How a Small Binder Meets a Bacterial Reductase, Swap by Swap

The most distinctive feature of this site is a phenylalanine on a target helix, a broad aromatic face with methionines close by in the sequence. The target is 3-oxoacyl-[acyl-carrier-protein] reductase from Actinomycetes, an enzyme of fatty acid synthesis, and the chain shown may be one domain of it. Every structure and every effect described here is computed by a structure prediction model; none has been measured in an experiment.

Target sequence: MEYEAVVPANSGATLRLPAASADTVREGRTPLGRVPGVRLAMKTFAGMLREASGCVVLTSSVHAVISLPGHAAYAAAKGALCALGRQLAVEYGPDIRVNTVLPGPILTAAWDGIPEPDRARSAAATAAKRFGQPEEVASAVAFLASADASYVTGASLTVDGGWSVMKESS

The binder is a single chain of 67 residues.

Starting design, the first parent sequence: MSFEDLEGFDVLNLFNPKSGEMIIVGVNEETLEVKVERSPGIKEEIVEERAETLKEELREEYRRRRR

Co-folded model of the target and the binder:
């Protein structure tokens, strides 16, 4: 499953983002709260990013800030990404900006196997009363990657139609 | 790269604003897999070398945590 989006002008690249999905939580087999891979990836690519005056957008999830029963490993991992995004922004600033997007319910093929009543409940649990479109997440990423976000670093940006701020969004 | 290829991965989108080029790095903490997708024009050899370095560093980090 993929999102496609147009990145800022003069880019030939198609931005592909993982969507919120019916992910499998592996609570007993995945260490909780650990994201050394992202830290090591940043270290490995830092030279290339500095030379380009580049920036980084981490993809997390609204489950980093709002929990559902049975998703402890996933929630911990996505929460750790947000914390790491803040830390990396501090460590690699001013040369490299680092921000994190937290998508909510986004209309992707991952929902094709989910019964209509369950999809309607997920949409109703947002303030927007609908799923977001992949292009709407991509637009947020494009903003964070653009010069218009030059003073934005260490931020976690929900793109969730208000799901995470509603009382009934679990 | 499809979402199914990145299930279980933590994802970084590395953006070069001068060229508009992007590198997507996926790291799976459970399997220690690394996947990298890049826009055309980036030297493949350099990206592959860095991906291999990341794989080795990830494995070393997990060995250290067992001690």
């Amino acid at each position: 499953m993929e999102y496609e989006a147009v990145v800022p002008a003069n880019s030939g690249a198609t931005l592909r983002l993982p969507a919120a999905s019916a992910d499998t939580v592996r609570e007993g087999r995945t260490p909780l709260g650990r994201v050394p891979g992202v830290r090591l990836a940043m270290k490995t690519f830092a030279g290339m990013l500095r030379e380009a005056s580049g920036c980084v957008v981490l993809t997390s999830s609204v489950h980093a800030v709002i929990s559902l029963p049975g998703h402890a490993a996933y929630a911990a991992a996505k929460g750790a990404l947000c914390a790491l995004g803040r830390q990396l922004a501090v460590e690699y600033g001013p040369d490299i900006r680092v921000n994190t997007v937290l998508p909510g319910p986004i209309l992707t093929a991952a929902w094709d196997g989910i019964p209509e009543p369950d999809r309607a409940r997920s949409a109703a649990a947002t303030a927007a009363k609908r799923f977001g479109q992949p292009e709407e997440v991509a637009s947020a990423v494009a903003f964070l990657a653009s010069a218009d976000a030059s003073y934005v670093t260490g931020a976690s940006l929900t793109v969730d139609g208000g799901w995470s701020v509603m009382k009934e969004s679990s | 790269m499809s979402f199914e290829d990145l299930e279980g991965f933590d994802v970084l989108n590395l953006f070069n604003p001068k060229s508009g080029e992007m590198i997507i790095v996926g790291v799976n903490e459970e399997t220690l897999e690394v996947k990298v997708e890049r826009s055309p024009g980036i030297k493949e050899e350099i990206v592959e070398e860095r991906a291999e370095t990341l794989k080795e560093e990830l494995r070393e980090e997990y060995r250290r945590r067992r001690r």

The phenylalanine is the target's F45. In the starting model, the binder's L14, I23, V25 and R50 all pack on it. Beside it, the binder's first strand lies along a target strand, with V11, N13 and F15 pairing backbone to backbone with the target's T59, V57 and C55. The binder's long helix runs over the target's L40 and P36, near two target arginines, R34 and R39. Each variant below is compared with the parent sequence of the moment.

The first variant combines three swaps: L12S, E37F and R65K. In the parent sequence, L12 sits on the first strand and packs on the target's V38, A41, V56 and L58. E37, on the third strand, has no steady contact, and R65, late in the helix, lies near R34, a like charge. Of the two, the parent sequence is the better predicted binder, by a plain margin, and it stays. The model gives no reliable placement for the variant, so its new contacts cannot be read. One possible reason is that a small, polar serine gives up leucine's nonpolar packing, though the three swaps are not separated.

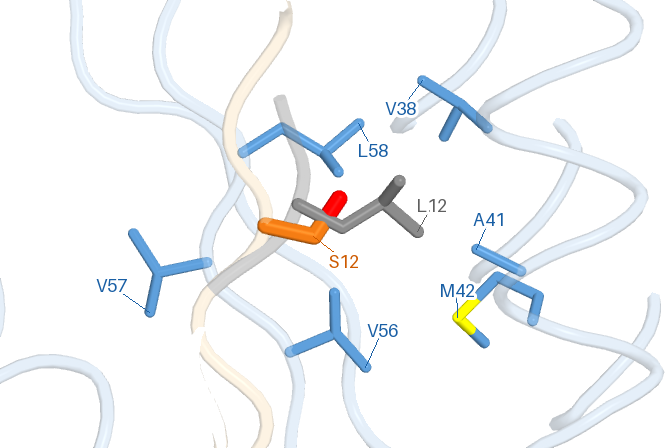
L12S in close-up, with the old side chain in gray, the new one in orange and target residues including V38, A41, V56 and L58 in blue. In every panel, a dashed line is a polar contact in that particular model; the text counts only contacts that most of the models share.

The next variant carries one swap, Y62R. Y62 lies near the end of the binder's helix and packs on the target's P36. If tested, this variant is expected to come out about level with the parent sequence, which is kept. The placement of R62 is again unreliable. The result hints that the tyrosine's ring adds little here that an arginine cannot replace.

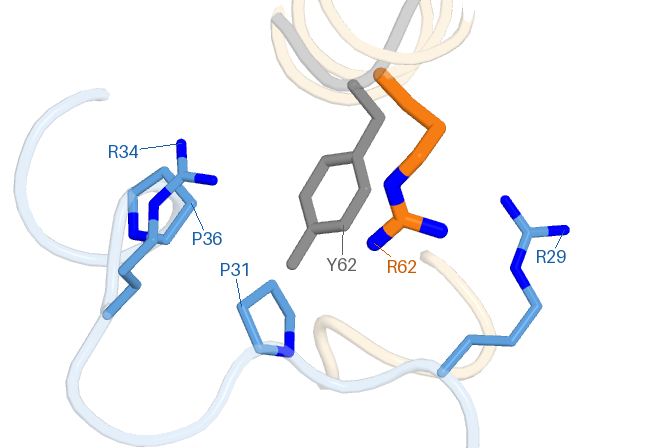
Y62R in close-up, with target residues R29, P31, R34 and P36.

L54M is also a single swap. L54 faces the target from the middle of the helix and packs on L40 and A41. If the swap is made, predicted binding is comparable, and the parent sequence is unchanged. The pose shifts, yet M54 packs on the same two residues. That fits the chemistry, since leucine and methionine are both nonpolar and similar in size.

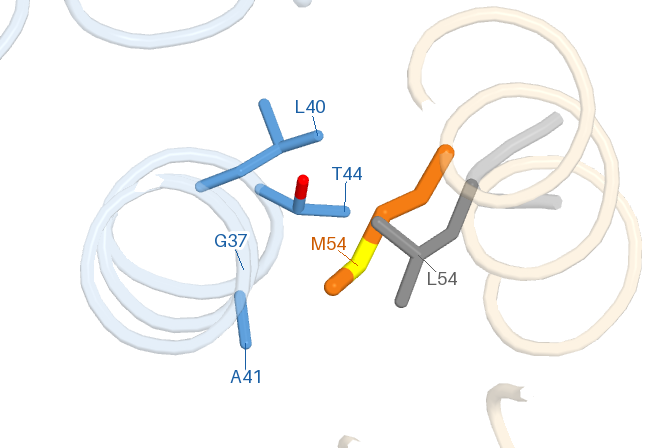
L54M in close-up, with the old binder laid onto the new pose and target residues G37, L40, A41 and T44.

V25W changes the second strand, where V25 packs directly on the target's F45. The predicted binding of this variant is weaker than that of the parent sequence, which carries on. No dependable pose emerges for W25. Tryptophan could in principle stack on a phenylalanine, but it is much larger than valine, and the likely difficulty is room.

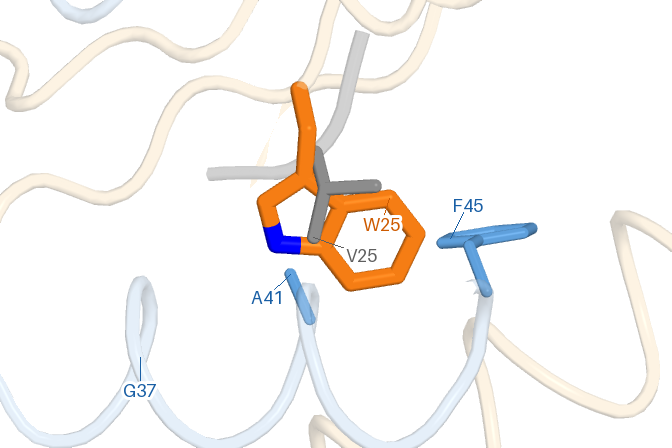
V25W in close-up, with target residues G37, A41 and F45.

Consider E29D, in the loop after the second strand. E29 packs on the target's V35 and P36, and its side chain hydrogen-bonds to the backbone of G37. The swap is predicted to improve binding, so D29 enters the parent sequence. The shorter aspartate keeps its charge, the hydrogen bond to G37 and the contact with P36, while the contact with V35 drops out. Nothing in these contacts accounts for the gain; they show only that the shorter acid still reaches G37.

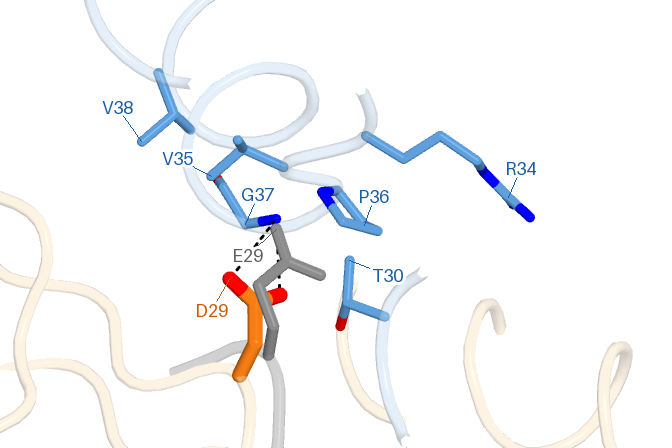
E29D in close-up, with target residues including V35, P36 and G37.

Three swaps come together next: V27F, A51Q and Y62L. V27, on the second strand, packs on the target's G37; A51, on the helix, only brushes F45; Y62 packs on P36. In silico, this variant should lower affinity for the target by a large amount, and the parent sequence stands. With no trustworthy pose, the contacts cannot say why. Phenylalanine's extra bulk beside G37 is one possible cause, but no single swap can be blamed.

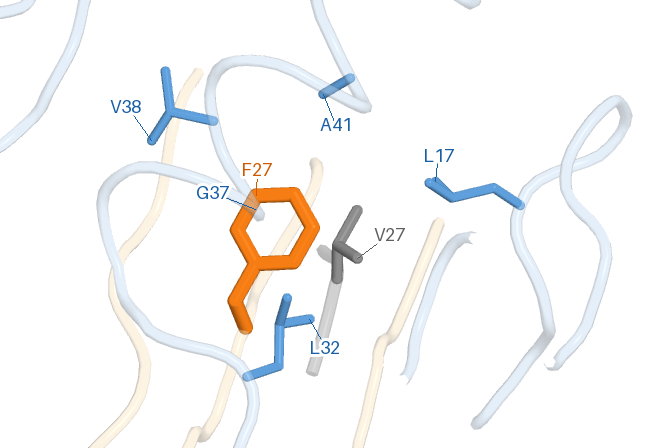
V27F in close-up, with target residues including G37, V38 and A41.

The following variant joins N13S, F15I and R65L. N13 pairs with V57 through its backbone, while its side chain packs on V57 and hydrogen-bonds to that residue's backbone and to T59. F15 pairs with C55 and packs on C55 and A145. R65 packs on P36 but sits near R34 and R39, both of like charge. Of the two, the variant is by far the better predicted binder, and all three swaps are carried forward. S13 and I15 keep their backbone pairing, I15 packs on V57 and A145, and L65 packs on R34. The pose shifts, E61 gains P36, and P17 loses G54. Removing a positive charge from beside two arginines probably helps, although the share of each swap is unknown.

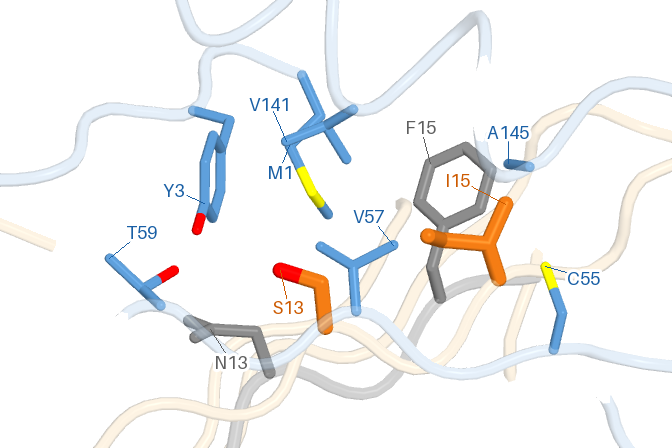
F15I and N13S in close-up, with target residues including C55, V57, T59 and A145.

F9H, L14M and I15L form the next variant. F9, in the loop before the first strand, only grazes the target's K78. L14 packs on F45, L49 and V56. I15 pairs with C55 and packs on V57 and A145. If tested, this variant is expected to come out behind the parent sequence, which is retained. The pose shifts: H9 has no steady contact, M14 loses V56, and L15 keeps its pairing but packs on C55 in place of V57. The thinner nonpolar packing may explain the loss, without showing which swap matters most.

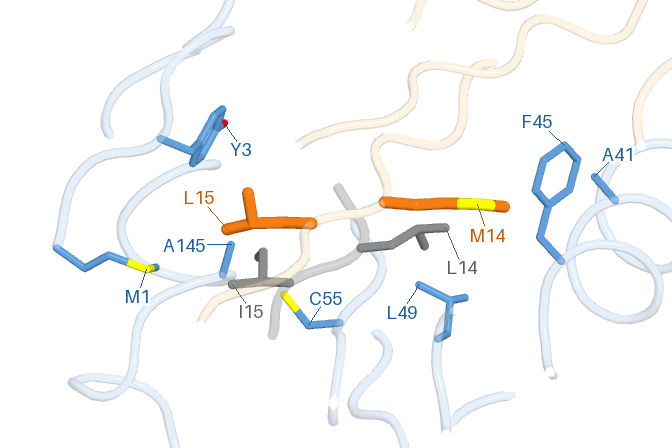
I15L and L14M in close-up, with target residues including F45, L49, C55 and A145.

D29Y returns to the loop where D29 packs on V35 and its side chain hydrogen-bonds to the backbone of G37. If the swap is made, binding is predicted to be poorer, and D29 remains. In a shifted pose, Y29 packs on R34 and hydrogen-bonds to it through its own backbone, while E61 loses P36. The likely cost is the aspartate's bond to G37, which the tyrosine does not replace.

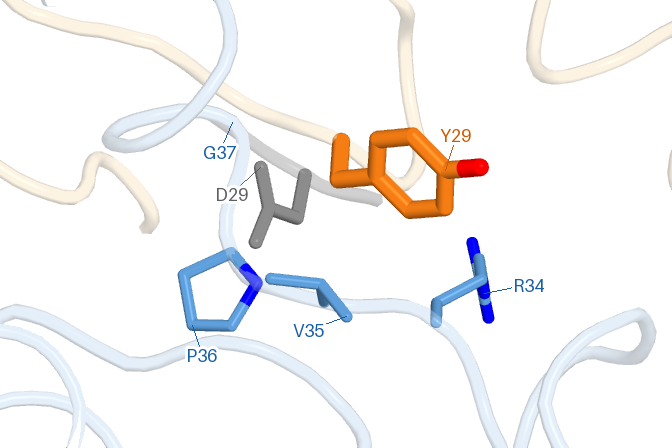
D29Y in close-up, with target residues R34, V35, P36 and G37.

Another variant brings S19L, E44K and I46E. S19, in the loop after the first strand, and E44, at the start of the helix, have no steady contact. I46, one helical turn or less further on, packs on the target's M48. The predicted binding of this variant is stronger than that of the parent sequence, and its three swaps are carried forward. L19 packs on E51, K44 still touches nothing steadily, and E46 keeps M48 while forming a salt bridge with the target's R50. The pose shifts so that N16 packs on L49 and its side chain hydrogen-bonds to the backbones of M48 and R50, while N16 loses A52 and I15 loses V57. The new pairing of opposite charges is a plausible source of the gain, though the swaps are not isolated.

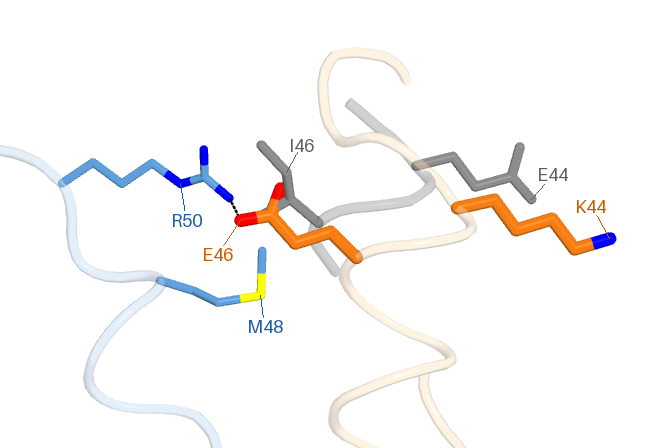
I46E and E44K in close-up, with target residues M48 and R50.

Consider M1W, at the very start of the binder, where M1 has no steady target contact. The swap is predicted to worsen binding, so the parent sequence keeps its methionine. W1 makes no steady contact either, but the binder settles into a different pose. The contacts do not explain the loss.

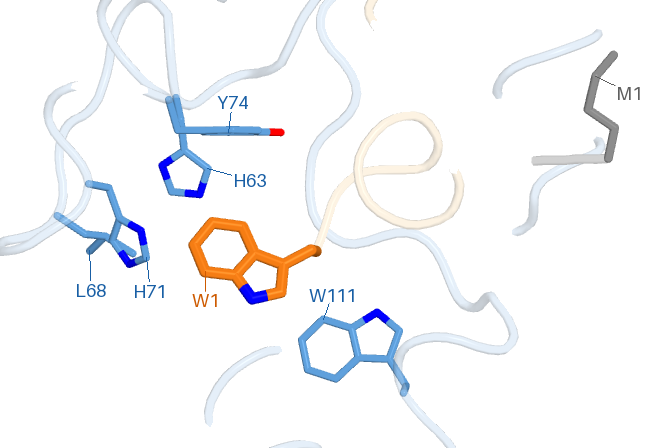
M1W in close-up, with the old binder laid onto the new pose and target residues H63, L68, H71, Y74 and W111.

L6M, V47N and Y62M are made together. L6, in the opening loop, has no steady contact; V47, on the helix, lightly touches F45 and M48; Y62 packs on P36. In silico, affinity should fall sharply, and the parent sequence holds. None of the three new side chains makes a steady contact. In the shifted pose, L12 loses M42, and N16 loses L49 and its bond to the backbone of M48. N16 and P17 now pack on A52, and I15 on C55. A polar asparagine suits the nonpolar surroundings of F45 and M48 poorly, which may contribute.

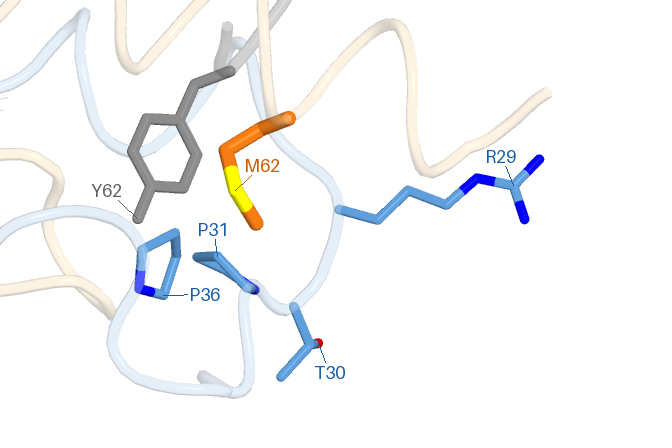
Y62M in close-up, with target residues R29, T30, P31 and P36.

The next set is E30A, L58R and Y62W. E30, in the loop after the second strand, packs on the target's G28; L58, on the helix, lightly touches G37 and L40; Y62 packs on P36. Of the two, the parent sequence is much the better predicted binder, and it is kept. A30 only grazes R29, R58 packs on G37, and W62 moves to P31. V27 gains V38, but N16 loses L49 and both of its hydrogen bonds, to the backbones of M48 and R50. Losing those polar contacts is a reasonable explanation, but the swap responsible is unclear.

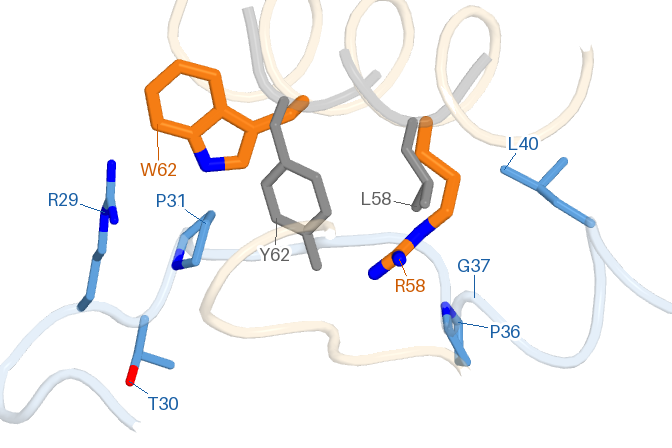
Y62W and L58R in close-up, with target residues including P31, P36, G37 and L40.

E21D, I23L and Y62K follow as one variant. E21, on the second strand, lies lightly against M1 and R50 of the target; I23 packs on F45 and M48; Y62 packs on P36. If tested, this variant is expected to finish far behind the parent sequence, which remains. D21 has no steady contact, L23 keeps F45 but loses M48, and K62 packs on V35, as E61 and L65 now do. I15 gains C55. Against that, D10 loses its salt bridge with K78, and N16 loses L49 and the backbone of M48. The lost charge pairing probably matters, but three swaps are in play.

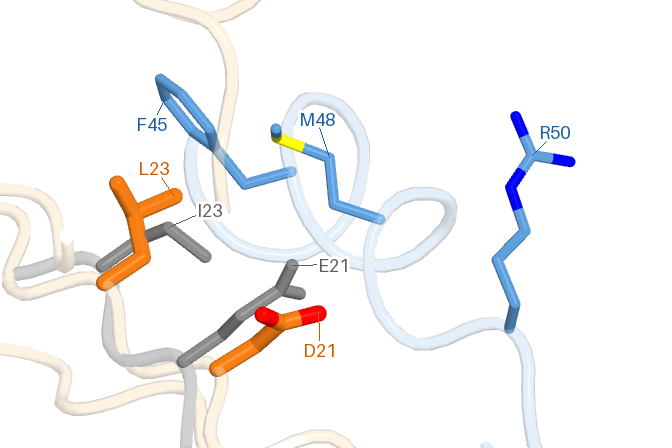
I23L and E21D in close-up, with target residues F45, M48 and R50.

L6R, L12Y and I15L make up another variant. L6 touches nothing steadily. L12 packs on the target's M42, V56 and L58, while I15 packs on M1 and A145 and pairs with C55. If these swaps are made, binding is predicted to be far poorer, and the parent sequence continues. No reliable pose is available. A tyrosine, larger than leucine and carrying a hydroxyl, may fit badly among nonpolar neighbors, but the effect cannot be assigned to it alone.

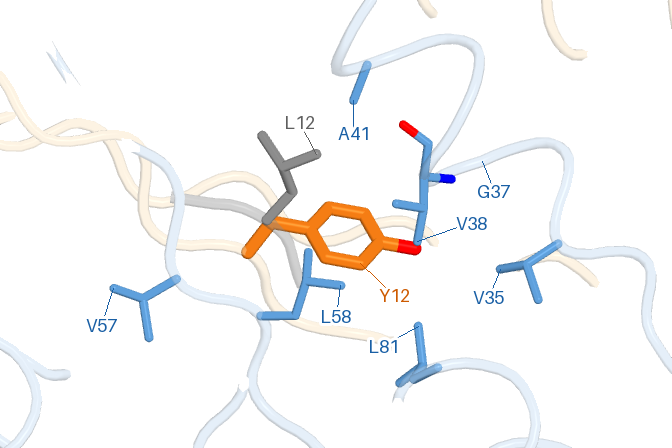
L12Y in close-up, with target residues including V38, A41, V57 and L58.

G8D is a single swap in the opening loop, where G8 has no steady contact. The variant's predicted binding is about on par with that of the parent sequence, which is not replaced. D8 forms a salt bridge with the target's R26, and its backbone hydrogen-bonds to R29. The pose shifts: I24 gains L15, V25 gains A41, and V27 exchanges G37 for V38, while D29 and E61 both lose P36. The new charge pairing is perhaps offset by those losses.

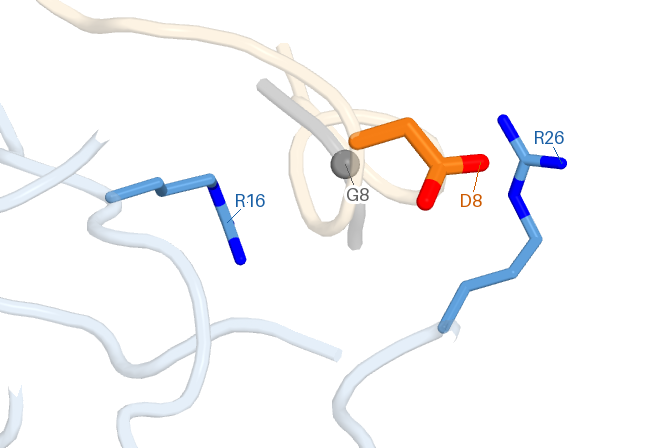
G8D in close-up, with target residues R16 and R26.

V11W, I42L and L54F arrive together. V11 pairs with T59 through its backbone; I42, in the loop before the helix, brushes M48; L54 packs on L40, A41, T44 and F45. Consider the three as a unit: they are predicted to worsen binding greatly, and the parent sequence stays. W11 keeps its pairing and packs on P18, L42 still brushes M48, and F54 keeps all its neighbors and adds G37. I15 gains C55, but N16 loses its packing on R50 and its hydrogen bonds to the backbones of M48 and R50. Those lost polar contacts may outweigh the added aromatic surface.

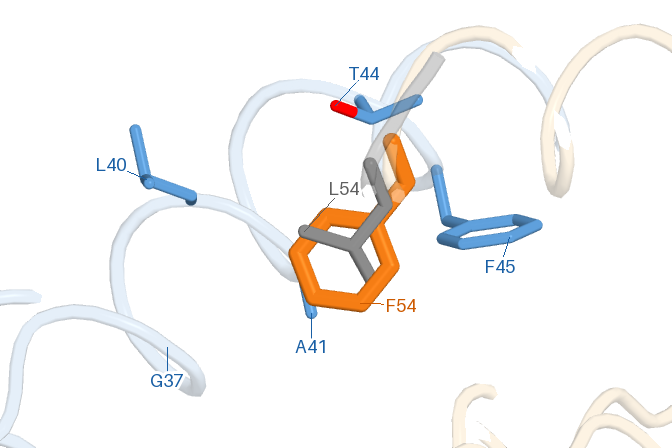
L54F in close-up, with target residues G37, L40, A41, T44 and F45.

The overall best is therefore the parent sequence that carries E29D, then N13S, F15I and R65L, then S19L, E44K and I46E. It is predicted to bind far better than the starting design.

Best design: MSFEDLEGFDVLSLINPKLGEMIIVGVNDETLEVKVERSPGIKKEEVEERAETLKEELREEYRRLRR

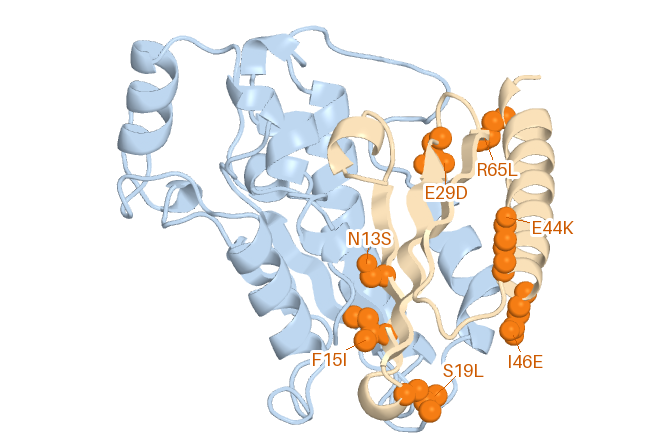
The whole final complex, with the target in pale blue, the binder in pale orange and the side chains that differ from the start as orange spheres.

What this target wants, as far as the predictions go, is a nonpolar core around F45, framed by well-placed polar contacts. L12, L14, I23, V25 and L54 carry that core. The predictions favor leucine at 12, where variants with serine or tyrosine both fare worse, and valine over tryptophan at 25. Methionine at 54 is tolerated. On the first strand, the backbone pairing with C55, V57 and T59 survives several side-chain changes, and the best design has serine at 13 and isoleucine at 15.

Around the core, the predictions favor a short acid at 29, which reaches the backbone of G37, where a tyrosine does not. Acids also suit positions 10, 46 and 61, facing K78, R50 and R39. N16 deserves protection: several of the much weaker variants lose its hydrogen bond to the backbone of M48. Near R34, the best design has a leucine at 65 instead of an arginine, but that swap was never tested alone. Position 62 accepts arginine by itself; its other replacements came only in groups that fared badly, so they remain unjudged. What to avoid is extra bulk against F45 at position 25, polar side chains within the nonpolar core, and any change that costs the contacts of D29 or N16.